Designing a nanobody against EsiB

The target is EsiB, a bacterial protein that binds secretory immunoglobulin A. The site is mostly helical, with aromatic and aliphatic side chains interspersed with polar and charged ones, some on neighbouring loops.

Target sequence: MQMPSDDSLARRIESLRFAAEDGHVESMFLLGTAYAQGKGVPRDDALAARWFHQAARKGHARARTSLAYLYSVGRGVRRDPVLAYVLLSQAVAEGDPLARDLIVRLRRCLTPQQLKEAEKRVAKQLAGTR

Starting nanobody sequence: QVQLVESGGGLVQAGDSLRLSCAASGRTSLIASMAWFRQAPGKEREFVAAIIEGFDLPYYADSVRGRFTISKDNAKNTVNLRMNSLKSEDTAIYYCAAAVFFYSGGLSSPEQYDYWGQGTQVTVSS

Predicted starting complex, target first:
Amino acid sequence: MQMPSDDSLARRIESLRFAAEDGHVESMFLLGTAYAQGKGVPRDDALAARWFHQAARKGHARARTSLAYLYSVGRGVRRDPVLAYVLLSQAVAEGDPLARDLIVRLRRCLTPQQLKEAEKRVAKQLAGTR
Amino acid sequence: QVQLVESGGGLVQAGDSLRLSCAASGRTSLIASMAWFRQAPGKEREFVAAIIEGFDLPYYADSVRGRFTISKDNAKNTVNLRMNSLKSEDTAIYYCAAAVFFYSGGLSSPEQYDYWGQGTQVTVSS
């Protein structure tokens, strides 16, 4: 196993930051991942959530799955499993196979009231995107 | 800081079962996933199984699927690996690993894991 040096990681993070700020979607996702892991930068879950959100807004399915995970466990955001379910549903529709695995398990963790609310919001979003 | 301590290794016969445990301590609330890796002499560290925290969602290497079961005991902050139908090729040092974030196709990639135990030896004799 090879680990990049701290200087090499720092240069990679700076390149990602520049590209992400310039609108490059994959770089937004990778930067979010770096903040969530604390690799090349101090770990910052709030900043990770914000970068995942930006990538997800631009259609990045795995970023949407990652954001959903943060909401499901309350890392960097206030815990919101209903929103996590809605985000996972969108990521499933966008073709992320990890989202398919996670949404099945998340459903088991929702109360019946939470599941009803989550499914209502999903249905509303589908109707709105016709 | 997270500390991981494996236990349960030993010498067994082919066909036997064995249960490994990994106790996590420290800042365990930051753990997003836990995994088992193994390393036979002269070989690279190999993914065995992982579990995503909070979802009880397991993943397995093809070589162990159906024989091994990973599970989490949240009350004890332990991750267990139940190994059934052991074979000589399962002989290795088994390492527990933990990551503060599970995402990317890196659940099987050692680089994604931030904390490692010291390992426990499993030897399967024919």

Numbering runs sequentially along each chain, not by an antibody scheme. Every structure and binding outcome here comes from computation, and none has been measured. Each design makes replacements in the nanobody and is compared with the current lead, initially the starting sequence.

1. The first design replaces F with T at position 102, in CDR3, and computed binding goes down sharply. The binder's F102 rests against target Y69 and L98, whereas the threonine variant cannot be placed reliably on the target. A small polar side chain probably cannot cover this hydrophobic surface. The starting sequence remains the current lead.

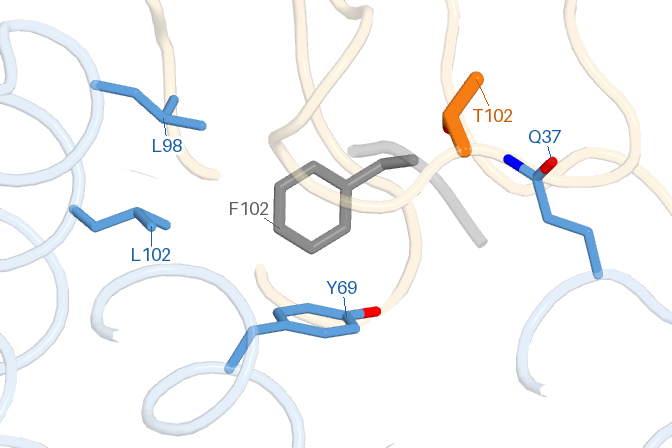
F to T at position 102 near target Q37, Y69, L98 and L102, with the old side chain gray, the new one orange and target residues blue. Throughout, dashed lines are the polar contacts of just the one model drawn; the text counts only contacts that most of the models share.

2. L to S at position 30, in CDR1, is predicted to be beneficial. The leucine lies against target R43, while the serine only grazes R43 and R75. A small hydroxyl-bearing residue may suit these charged neighbours better than a greasy one. S30 is carried forward.

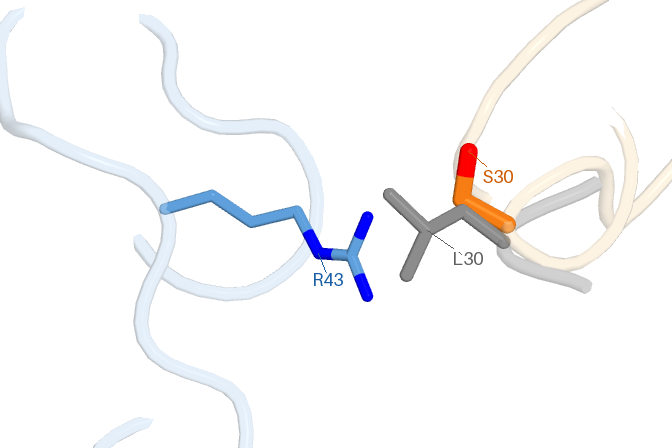
L to S at position 30, beside target R43.

3. A to G at position 32, in CDR1, with F to L at position 101, in CDR3, comes out far behind in the prediction. The binder's A32 touches target Y69; glycine makes a backbone hydrogen bond there instead. Leucine keeps the phenylalanine's contacts with target A36, F52 and Y69 but loses S66 and L70. Both replacements remove nonpolar surface, but their effects cannot be separated, and neither is kept.

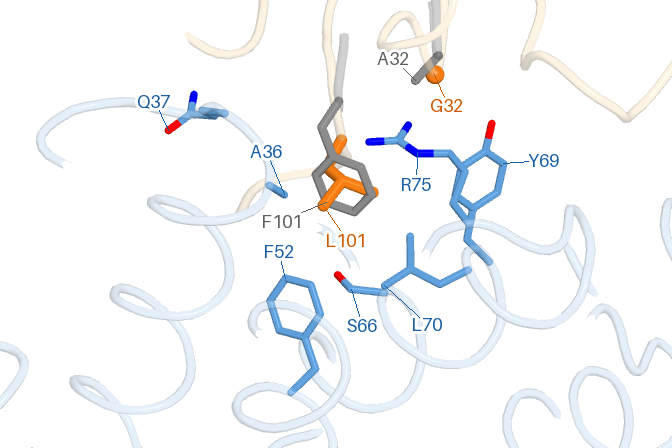
F to L at position 101 and A to G at position 32, with target A36, Q37, F52, S66, Y69, L70 and R75.

4. With E to L at position 53, in CDR2, and V to F at position 100, in CDR3, the design is predicted to bind more tightly. The glutamate only brushes target Y69, and the leucine has no lasting contact. Position 100 keeps its backbone hydrogen bond to target R75, while its side-chain contact shifts from Q37 to R43. An aromatic ring can lie favorably along an arginine, although removing the glutamate may also matter. Both replacements enter the current lead.

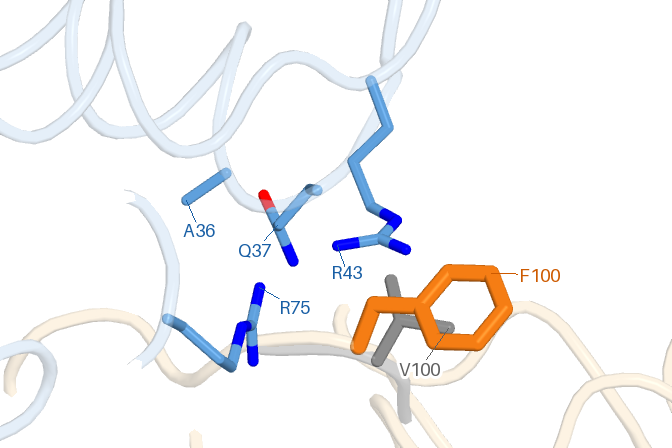
V to F at position 100, with target A36, Q37, R43 and R75.

5. F to Y at position 55, in CDR2, and Y to E at position 103, in CDR3, are together expected to hurt badly. Y55 retains contact with target Y69, L102, R105 and L106, and makes hydrogen bonds to S72 and R105. The binder's Y103 lies against target L30 and T33, whereas glutamate only skims T33 and Q37. Losing that ring, or placing a hydroxyl in a largely nonpolar patch, could outweigh the new bonds. The current lead stands.

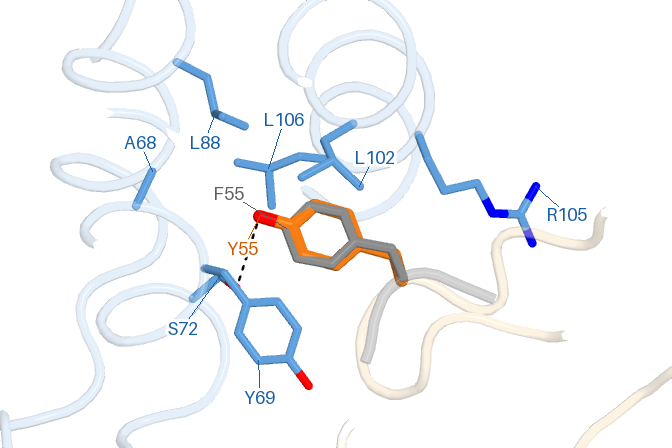
F to Y at position 55, with target A68, Y69, S72, L88, L102, R105 and L106.

6. Computed binding falls steeply with D to Y at position 56, in CDR2, and F to Q at position 100. Both positions keep their backbone hydrogen bonds, to target R105 and R75 respectively, but glutamine gives up the ring's contact with R43. That loss is a plausible cause, as is removing a negative charge near R105. Both replacements are dropped.

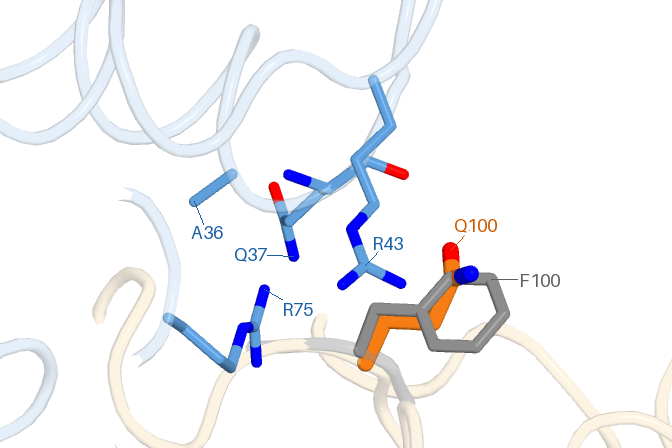
F to Q at position 100, with target A36, Q37, R43 and R75.

7. This design combines G to L at position 54, in CDR2, with F to L at position 101, and is predicted to bind more weakly. Glycine scarcely reaches target Y69 and V73, while L54 presses against both and against S72. L101 loses target A36, Q37 and L70. The binder's F55 also leaves S72, and its L57 leaves target L102, so the added bulk may be displacing CDR2. The current lead is unchanged.

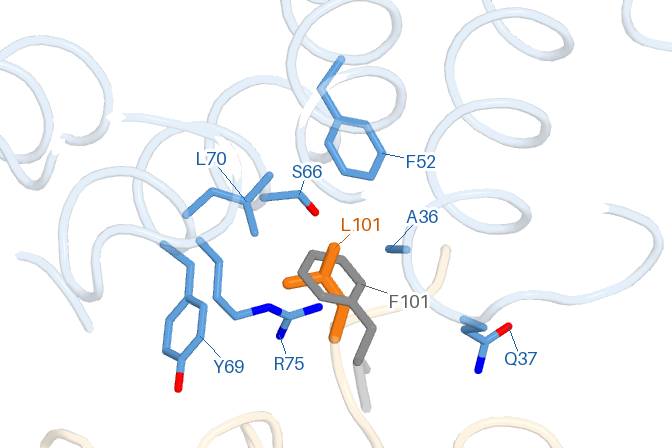
F to L at position 101, with target A36, Q37, F52, S66, Y69, L70 and R75.

8. A to R at position 32 is predicted to be strongly deleterious. Alanine fits against target Y69, but with arginine no dependable arrangement of the complex emerges. The long side chain probably lacks room, and its charge may be unwelcome near target R75. A32 stays.

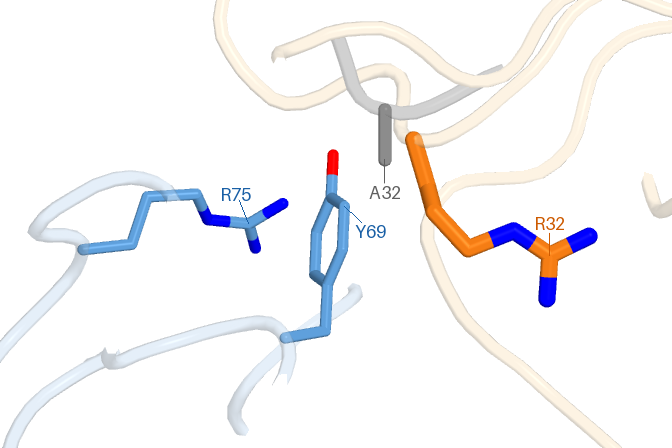
A to R at position 32, beside target Y69 and R75.

9. I to M at position 52 and Y to M at position 59, both in CDR2, come out behind in the prediction. M52 extends the isoleucine's contact with target Y69 to L98 and L102. M59, however, cannot make the tyrosine's hydrogen bond to target D101 and has no persistent contact. The added nonpolar contact may not repay that loss. Neither replacement is retained.

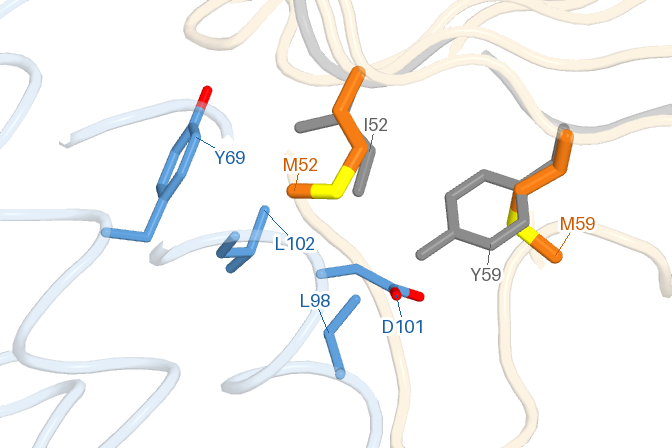
I to M at position 52 and Y to M at position 59, with target Y69, L98, D101 and L102.

10. A to L at position 32, F to D at position 55 and S to T at position 104, in CDR3, send computed binding far down. Previously, A32 meets target Y69, F55 covers the patch around L102 and L106, and S104 grazes R62. The variant has no reliable placement. Crowding at 32 and a charge on a hydrophobic patch are both plausible causes, and the current lead holds.

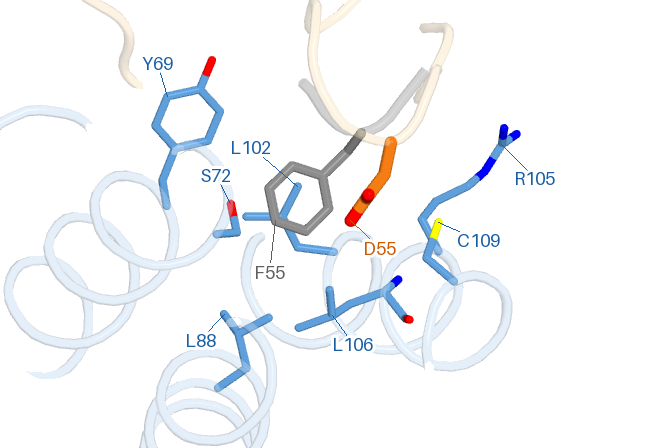
F to D at position 55, laid onto the earlier design's pose, with target Y69, S72, L88, L102, R105, L106 and C109.

11. Q to F at position 112 and D to N at position 114, both in CDR3, are expected to help. The glutamine hardly meets target Q37, whereas F112 lies against it and forms a backbone hydrogen bond to it. N114 trades the aspartate's salt bridge with target K39 for a hydrogen bond to the Q37 backbone. A closer fit around Q37 may be worth more than a salt bridge, which often contributes little when exposed to water. The pair is carried forward.

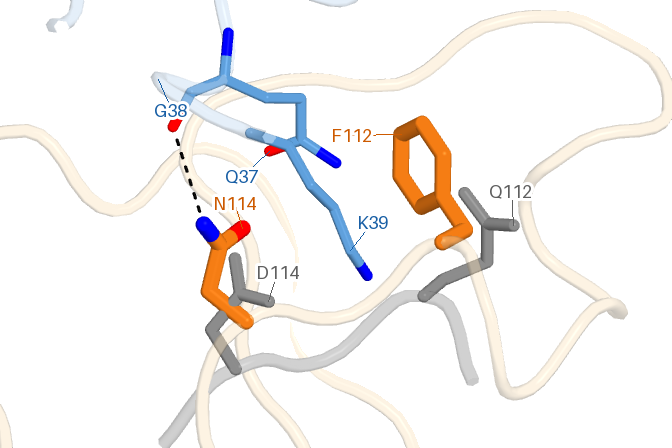
D to N at position 114 and Q to F at position 112, with target Q37, G38 and K39.

12. G to A at position 54, F to L at position 101 and S to R at position 109, in CDR3, come out ahead in the prediction. A54 makes light contact with target Y69 and V73, where glycine has nothing steady. L101 keeps target T33, A36, Q37 and F52 but releases S66, Y69 and L70. Neither residue at 109 contacts the target consistently. These contacts do not explain the gain, but leucine at 101 is evidently tolerated here, so designs 3 and 7 may owe their losses to the accompanying replacements. All three enter the current lead.

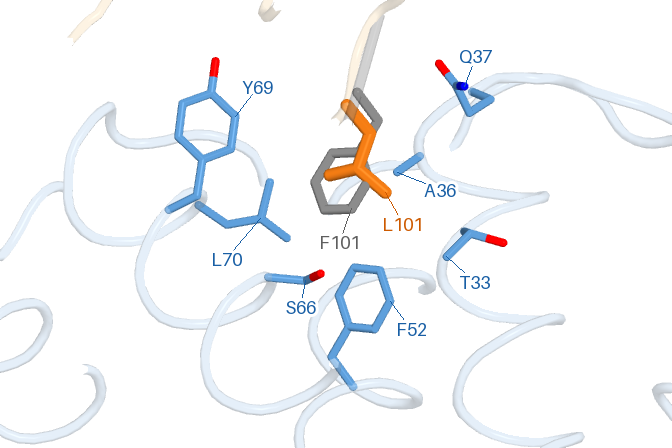
F to L at position 101, with target T33, A36, Q37, F52, S66, Y69 and L70.

13. With Y to F at position 103, computed binding goes down. The ring still meets target F29 and R62 and adds T33, but elsewhere the binder's I52, Y59 and L101 lose target L102, L98 and F52 respectively. The hydroxyl may help seat the nanobody, though no hydrogen bond from it is evident in the current lead. Y103 stays.

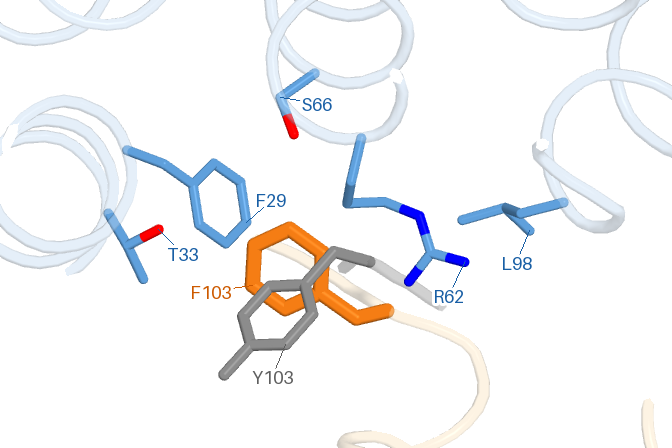
Y to F at position 103, with target F29, T33, R62, S66 and L98.

14. L to F at position 57, in CDR2, with A to S at position 99, in CDR3, is predicted to bind much more weakly. F57 meets the same target residues as leucine, D101, L102 and R105, and position 99 still only brushes Q37. However, the binder's Y59 loses its hydrogen bond to D101 and its contact with L98. The larger ring may disturb this neighbour, although the serine could also contribute. Both are discarded.

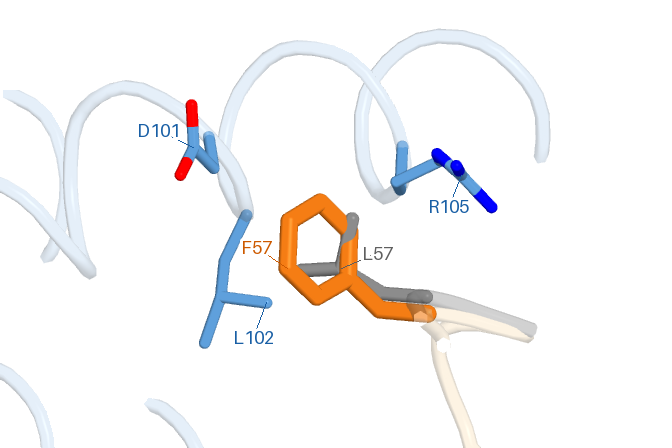
L to F at position 57, with target D101, L102 and R105.

15. F to V at position 100 and N to D at position 114 restore the starting residues, and are predicted to be highly deleterious. Valine loses the contact with target R43 and the backbone hydrogen bond to Q37. Aspartate regains the K39 salt bridge and bonds to Q37, though no longer to its backbone. Together with designs 4 and 6, this suggests a preference for a ring at 100, but no design isolates it. The current lead remains.

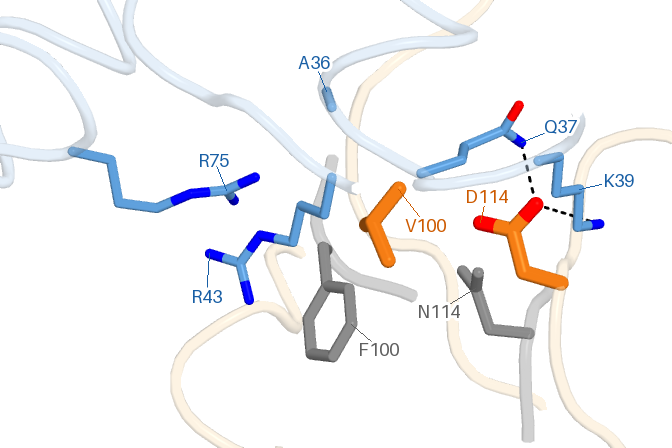
F to V at position 100 and N to D at position 114, with target A36, Q37, K39, R43 and R75.

Design 12 is the best overall, with a confidently modelled interface and much stronger predicted binding than the start. It carries S30, L53, A54, F100, L101, R109, F112 and N114.

Final nanobody sequence: QVQLVESGGGLVQAGDSLRLSCAASGRTSSIASMAWFRQAPGKEREFVAAIILAFDLPYYADSVRGRFTISKDNAKNTVNLRMNSLKSEDTAIYYCAAAFLFYSGGLSRPEFYNYWGQGTQVTVSS

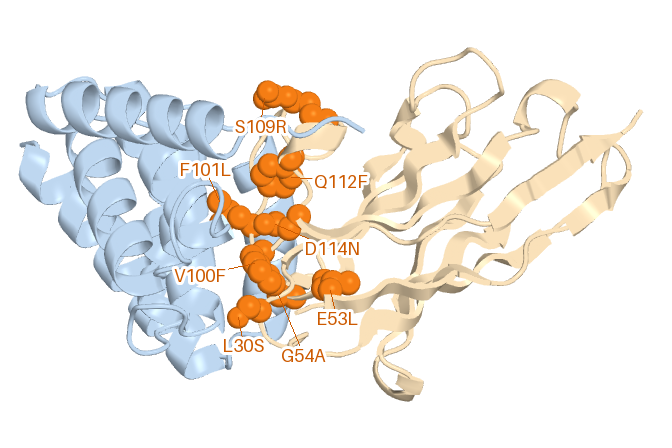
The final complex, with the target pale blue, the binder pale orange and side chains that differ from the start as orange spheres.

The predictions favor a binder that covers this target's hydrophobic surfaces from CDR2 and CDR3. The clearest single-position preferences are phenylalanine over threonine at 102, against target Y69 and L98; tyrosine over phenylalanine at 103, by F29 and R62; and small residues in CDR1, with serine at 30 near R43 and R75 and alanine at 32 against Y69.

Combined replacements suggest keeping F55 and L57 around target L102 and R105, with Y59 bonding to D101. They also favor a ring at 100 beside R43, leucine or phenylalanine at 101 against A36 and F52, and F112 with N114 at Q37. The predictions argue against bulk at 32, probably also at 54 and 57, and against trading interface rings for polar or charged side chains. An extra hydrogen bond or salt bridge does not by itself ensure better computed binding.